Q: How does an antibody grip a site where an acidic turn, exposed arginines and aromatic rings lie close together? The target is a DUF1737 domain-containing protein from Kiloniella.

Target: MLDVNRITNSEKGSEFQMKKYELVLEHSREDLNDKVTSLLNEGWDVCGSLIINRDDEGFPYFYQPMIKRD

Starting Fv: VH: DVKLVESGGGLVKLGGSLKLSCAASGFTISNRSLSWVRQTPEKRLELVATIGKYGILTYHPDTMKGRFTISRDNAKNTLYLQMSSLKSEDTALYYCARRSYTGGEITVYWGQGTTLTVSS VL: DVVMTQTPLSLPVSLGDPASISCRSSQSLLDTDGDNWLHWYLQKPGQSPKLLIYKASNRASGVPDKFSGSGSGTDFTLKISRVEAEDQGVYFCSQDLDWPFTFGGGTKLEIK

A: It has to accommodate both charges while covering nonpolar surface. None of these binders has been made or assayed; structures and outcomes alike are predictions. Numbering is sequential along each chain. Binder residues carry VH or VL, and all others are the target's.

Q: The starting Fv is our template, the best design so far. VL Ser28 hydrogen-bonds to Arg29 through its backbone. Would you keep or drop a mutant with threonine in its place?

A: Either way; predicted binding doesn't shift, so the template stays. Threonine makes the same bond, which probably depends little on the side chain.

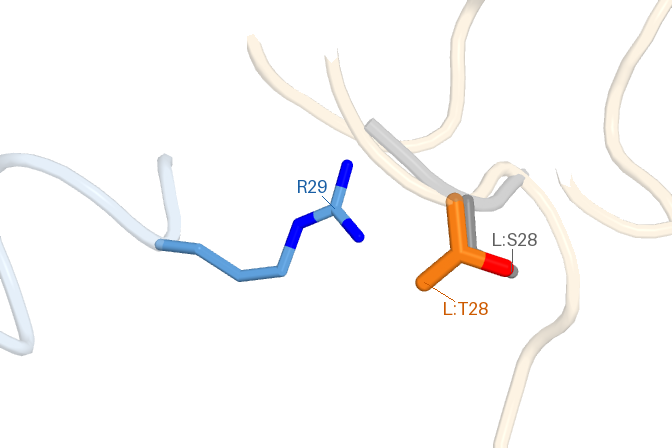
Threonine (orange) in place of VL Ser28 (gray), with the target's Arg29 (blue). These views use one predicted model apiece and draw its polar contacts as dashes; some don't hold up in repeat predictions, and the text doesn't count them.

Q: Take tryptophan in place of VH Leu57, which has no stable contact, and glutamine in place of VH Arg99, which bonds to the Glu57 and Gly58 backbone near Arg54. Does that strengthen, weaken or preserve binding?

A: Preserves it, by this estimate, and neither is adopted. Tryptophan packs and hydrogen-bonds with His27. Glutamine keeps the Glu57 bond and meets Phe59 but loses Gly58, so gains and losses may cancel.

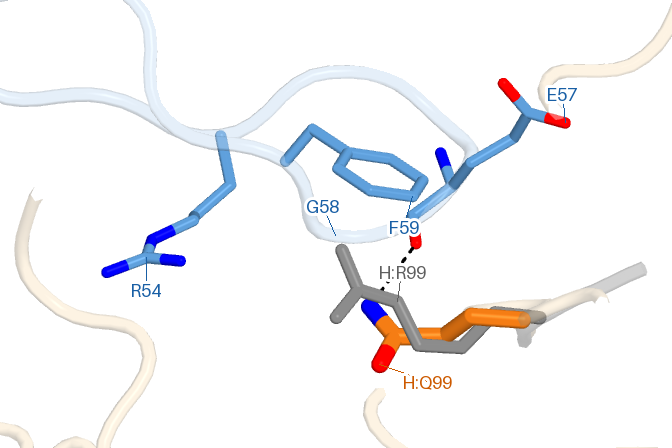
Glutamine in place of VH Arg99, with Arg54, Glu57, Gly58 and Phe59.

Q: Now pair tryptophan in place of VH Leu57 with leucine in place of VL Trp99, which touches His27 and Phe59 and shares a backbone bond with His27. Should I expect binding to change?

A: Yes, for the better in the prediction, and this becomes the template. VH Trp57 covers His27 and Phe59 and hydrogen-bonds to Tyr61. VL Leu99 lies against His27 and Ser28, without the backbone bond. The smaller leucine may let the new ring settle, though neither replacement is seen alone.

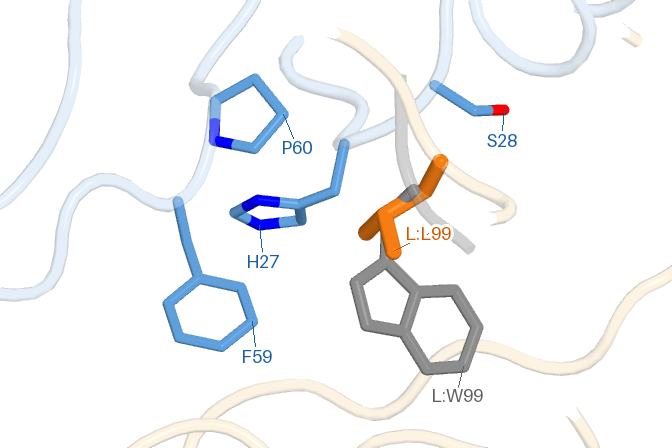
Leucine in place of VL Trp99, with His27, Ser28, Phe59 and Pro60.

Q: VH Thr50 touches Phe59, and VL Asp31 grazes Arg54. True or false: phenylalanine and glutamate in their respective places strengthen binding.

A: False; predicted binding gets far weaker. Phenylalanine still meets Phe59, and glutamate forms salt bridges with Arg29 and Arg54, but VH Trp57 loses its Tyr61 bond. Crowding around Phe59 may outweigh the new charge pairs.

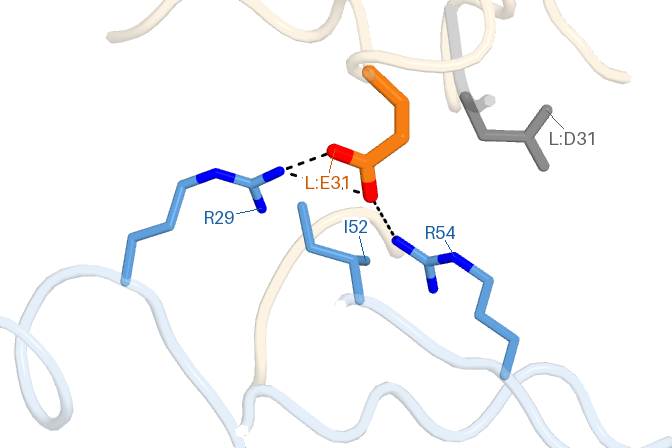
Glutamate in place of VL Asp31, with Arg29, Ile52 and Arg54.

Q: VH Lys53 forms a salt bridge with Asp56. Would you expect arginine in its place to help engagement?

A: No, it is predicted to hinder it, so the template stands. Arginine bridges both Asp56 and Glu57, which looks favorable; the contacts don't explain the decline.

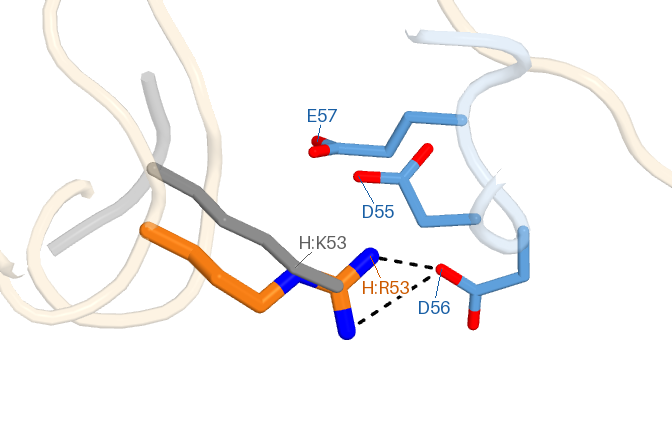
Arginine in place of VH Lys53, with Asp55, Asp56 and Glu57.

Q: VL Leu97 rests against Arg54 and bonds to it through its own backbone. With tryptophan in its place, does the binder hold on any differently?

A: Yes, it holds on better in the model, and this mutant becomes the template. The backbone bond survives, while tryptophan spreads over Arg29, Ile52, Arg54 and Phe62. Its broad ring probably suits a nonpolar patch flanked by arginines, whose long side chains also offer packing surface.

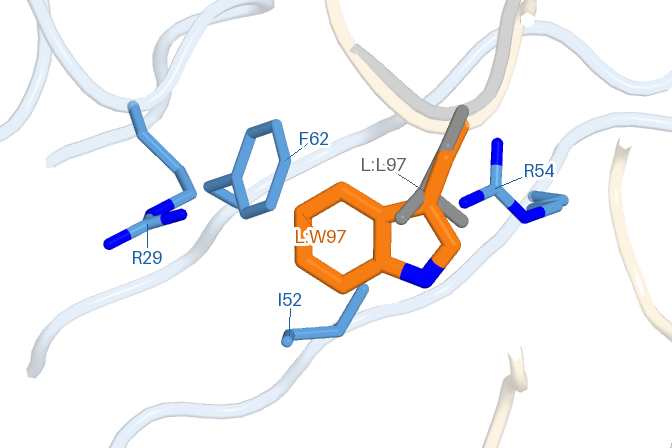
Tryptophan in place of VL Leu97, with Arg29, Ile52, Arg54 and Phe62.

Q: Consider tyrosine in place of VH Asn31, which lacks a steady partner, and serine in place of VH Tyr59, which touches Ser28. Add isoleucine in place of VH Trp57 and glutamate in place of VL Trp97, the rings on Phe59 and Phe62. Keep or drop?

A: Drop it; predicted binding suffers badly. VL Glu97 bridges Arg29 and VH Tyr31 brushes Glu57, but VH Ile57 and VH Ser59 make no lasting contact. Losing three aromatic surfaces together is the likely cost.

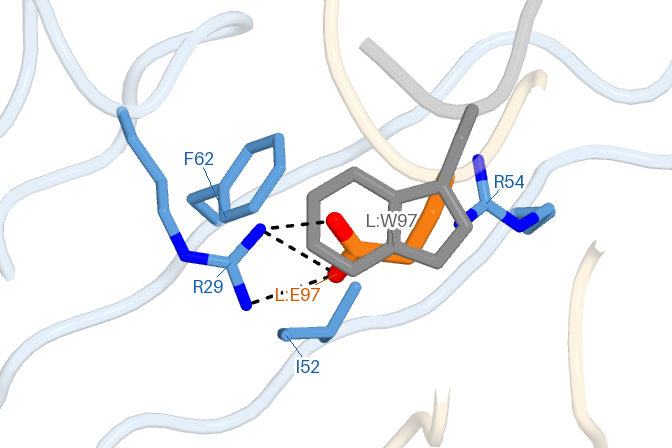
Glutamate in place of VL Trp97, with Arg29, Ile52, Arg54 and Phe62.

Q: Take arginine in place of VH Lys53, Asp56's partner, and histidine in place of VH Arg99, bonded to Glu57 and Gly58. Add glutamate in place of VL Trp37, against Arg54 and Gly58, and tyrosine in place of VL Asp96, whose backbone bonds to Arg54. Your best estimate?

A: Binding weakens, by this estimate. Arginine bridges Asp56 and Glu57, glutamate bridges Arg54, and tyrosine keeps the backbone bond. Histidine touches Glu57 and Phe59 without the old hydrogen bonds. That loss, or the missing tryptophan, may be responsible.

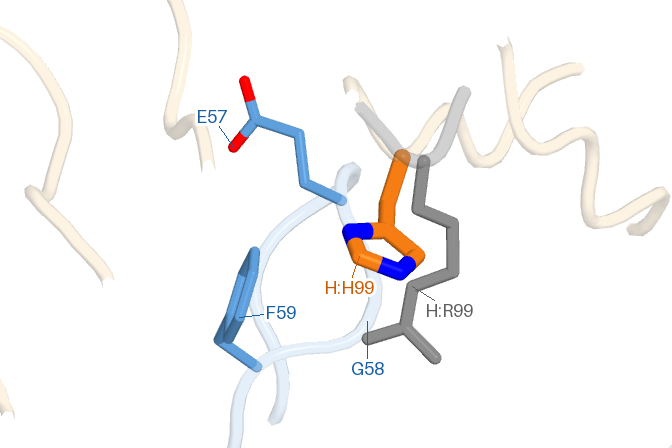
Histidine in place of VH Arg99, with Glu57, Gly58 and Phe59.

Q: Neither VH Ile56 nor VL Asn36 has a stable target contact. Should I expect serine in place of each to leave binding intact or change it?

A: Leave it intact, as modelled. Neither serine engages the target, which probably explains it. The template stays.

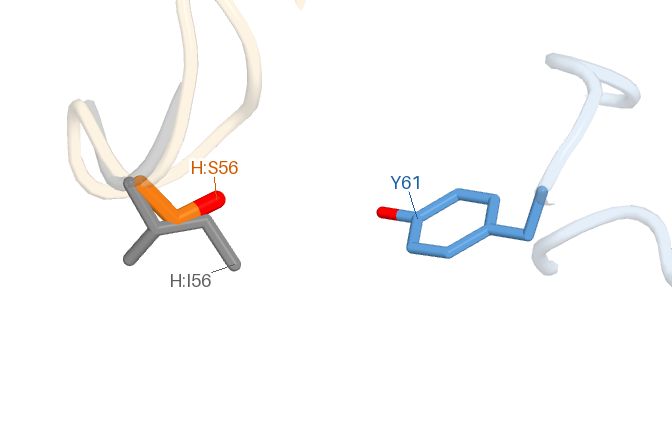
Serine in place of VH Ile56, with Tyr61.

Q: VH Ser30 also lacks a steady partner. True or false: aspartate in its place strengthens binding.

A: False; computed binding is essentially unchanged, and serine stays. The added charge seems too remote to matter.

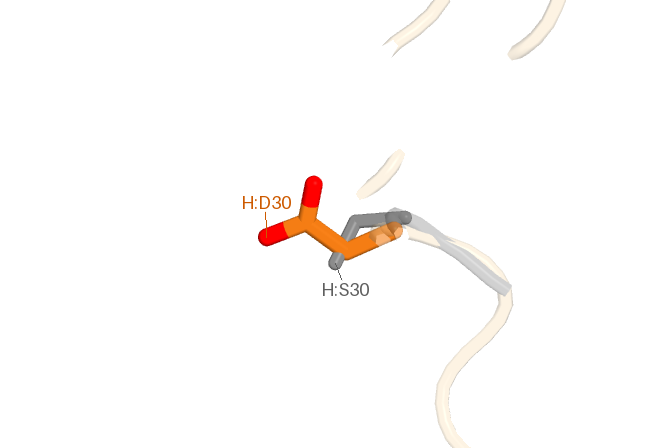
Aspartate in place of VH Ser30, with no target residue near enough to show.

Q: VH Ser33 bonds to Glu57 through both backbone and side chain, and touches Phe59. Would glycine in its place help?

A: No, predicted engagement seems unaffected, so the template is unchanged. Only the backbone bond remains, suggesting that the serine side chain is dispensable.

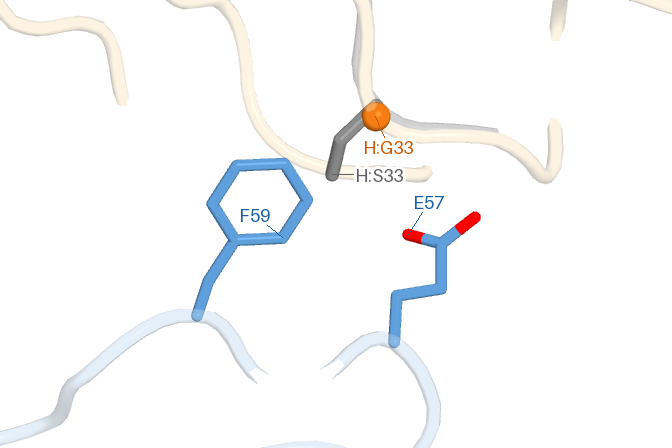
Glycine in place of VH Ser33, with Glu57 and Phe59.

Q: With asparagine in place of that same VH Ser33, and glutamine in place of VL Phe101, which touches Phe59, does the binder hold on any differently?

A: Not really; the prediction is much as before, and neither is kept. Asparagine adds a hydrogen bond to Asp55 while glutamine loses contact, possibly an even trade.

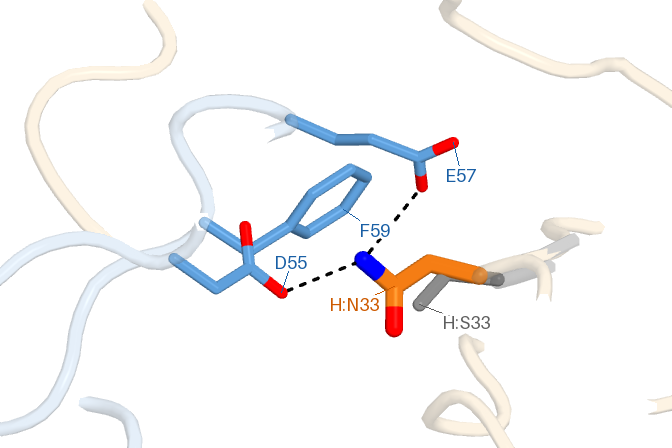
Asparagine in place of VH Ser33, with Asp55, Glu57 and Phe59.

Q: Take arginine in place of VH Lys53, on Asp56, and glutamine in place of VH Arg99, on Glu57 and Gly58. Add serine in place of VL Thr32, now without steady contact, and glycine in place of VL Asp96, backbone-bonded to Arg54. Keep or drop?

A: Keep it; predicted binding improves, and all four enter the template. Arginine bridges Asp56 and leans on Glu57, while glutamine bonds to the Glu57 backbone and meets Phe59. Glycine retains the Arg54 bond, serine stays uninvolved, and VL Phe101 reaches Pro60. Since the arginine hurts alone and the glutamine appears in a neutral pair, the benefit may depend on the combination.

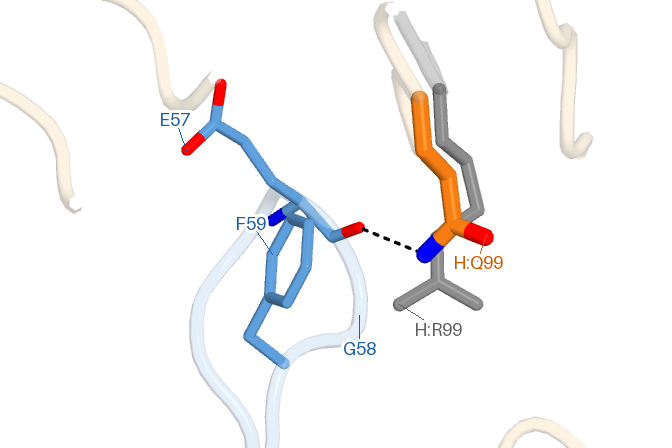
Glutamine in place of VH Arg99, with Glu57, Gly58 and Phe59.

Q: In this template VH Ser33 still contacts Glu57 and Phe59. Does glycine in its place strengthen, weaken or preserve binding here?

A: Preserves it, by this estimate, and serine stays. Again the backbone bond to Glu57 persists and appears sufficient.

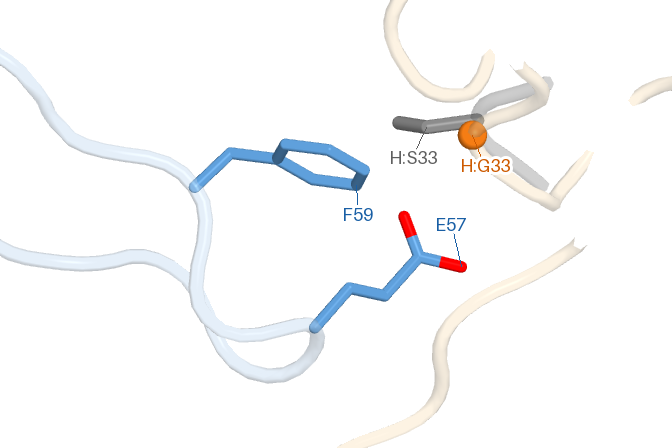
Glycine in place of VH Ser33, beside Glu57 and Phe59.

Q: Next come lysine in place of VH Ser33 and tyrosine in place of VH Ser100, which grazes Glu57. Add tyrosine in place of VL Trp97, on Ile52, Arg54 and Phe62, and glutamate in place of VL Leu99, on His27 and Pro60. Should I expect a change?

A: Yes, much for the worse, as predicted. The model finds no reliable arrangement for the complex, so new contacts can't be described. Burying charges near Phe59 and Pro60 could be costly, but that is conjecture.

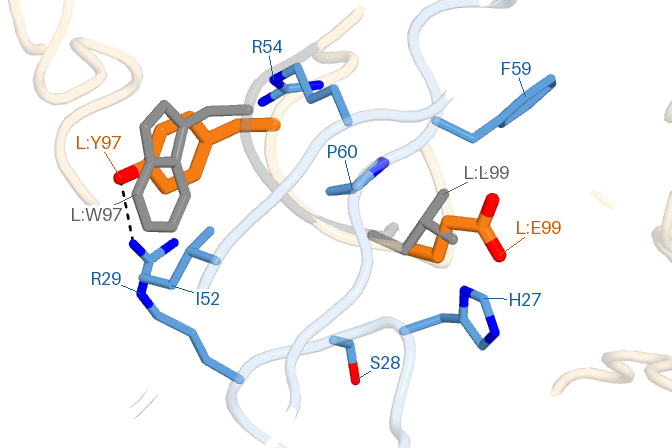
Tyrosine in place of VL Trp97 and glutamate in place of VL Leu99, with target residues including His27, Arg29, Ile52 and Pro60.

Q: Consider glutamate in place of VH Ser33, beside Glu57, and serine in place of VL Gly96, bonded to Arg54. Add phenylalanine in place of VL Leu99, on His27 and Pro60, and methionine in place of VL Phe101, on Phe59 and Pro60. True or false: binding strengthens.

A: False; predicted binding gets far weaker. Serine keeps the backbone bond and phenylalanine meets His27, Ser28 and Phe59, but methionine loses contact and VH Trp57 loses its Tyr61 bond. Glutamate sits near Asp55 and Glu57, so repulsion plausibly contributes.

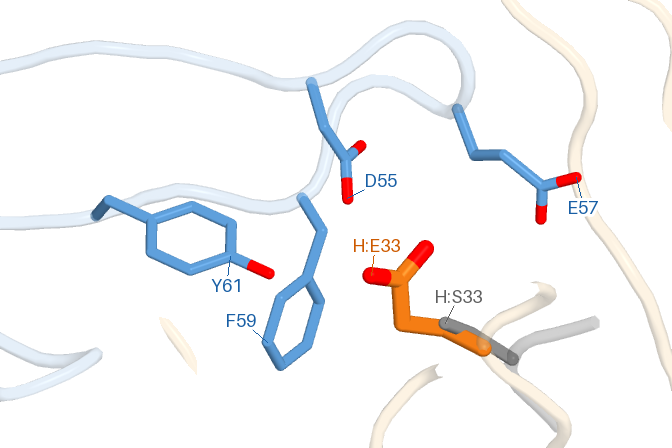
Glutamate in place of VH Ser33, with Asp55, Glu57, Phe59 and Tyr61.

Q: Which design is best overall?

A: The current template, predicted to bind far better than the start. It carries VH Arg53, Trp57 and Gln99, and VL Ser32, Gly96, Trp97 and Leu99.

Final Fv: VH: DVKLVESGGGLVKLGGSLKLSCAASGFTISNRSLSWVRQTPEKRLELVATIGRYGIWTYHPDTMKGRFTISRDNAKNTLYLQMSSLKSEDTALYYCARQSYTGGEITVYWGQGTTLTVSS VL: DVVMTQTPLSLPVSLGDPASISCRSSQSLLDSDGDNWLHWYLQKPGQSPKLLIYKASNRASGVPDKFSGSGSGTDFTLKISRVEAEDQGVYFCSQGWDLPFTFGGGTKLEIK

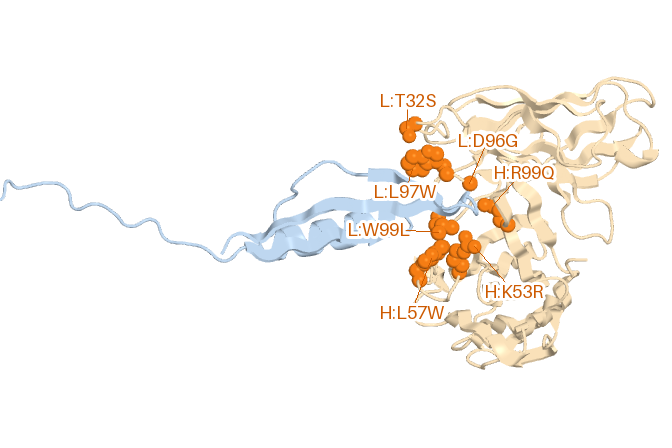
The final complex, with the target pale blue, the binder pale orange and the changed side chains as orange spheres.

Q: What does this target want from a binder?

A: The predictions favor broad aromatic packing. The clearest case is tryptophan at VL 97, over Ile52 and Phe62. They also favor tryptophan at VH 57, against His27 and Phe59, paired with leucine at VL 99.

Around the acidic turn, they favor a positive side chain at VH 53 for Asp56 and a hydrogen-bond donor at VH 99 for the Glu57 backbone. Arginine and glutamine come out ahead there only alongside VL Ser32 and VL Gly96. VH 33 tolerates small, neutral residues.

They disfavor mutants that strip out the interface rings, add bulk at VH 50 or put charge at VH 33, although each warning comes from combined replacements. Extra salt bridges are a poor guide, since several mutants gain them and still lose predicted affinity.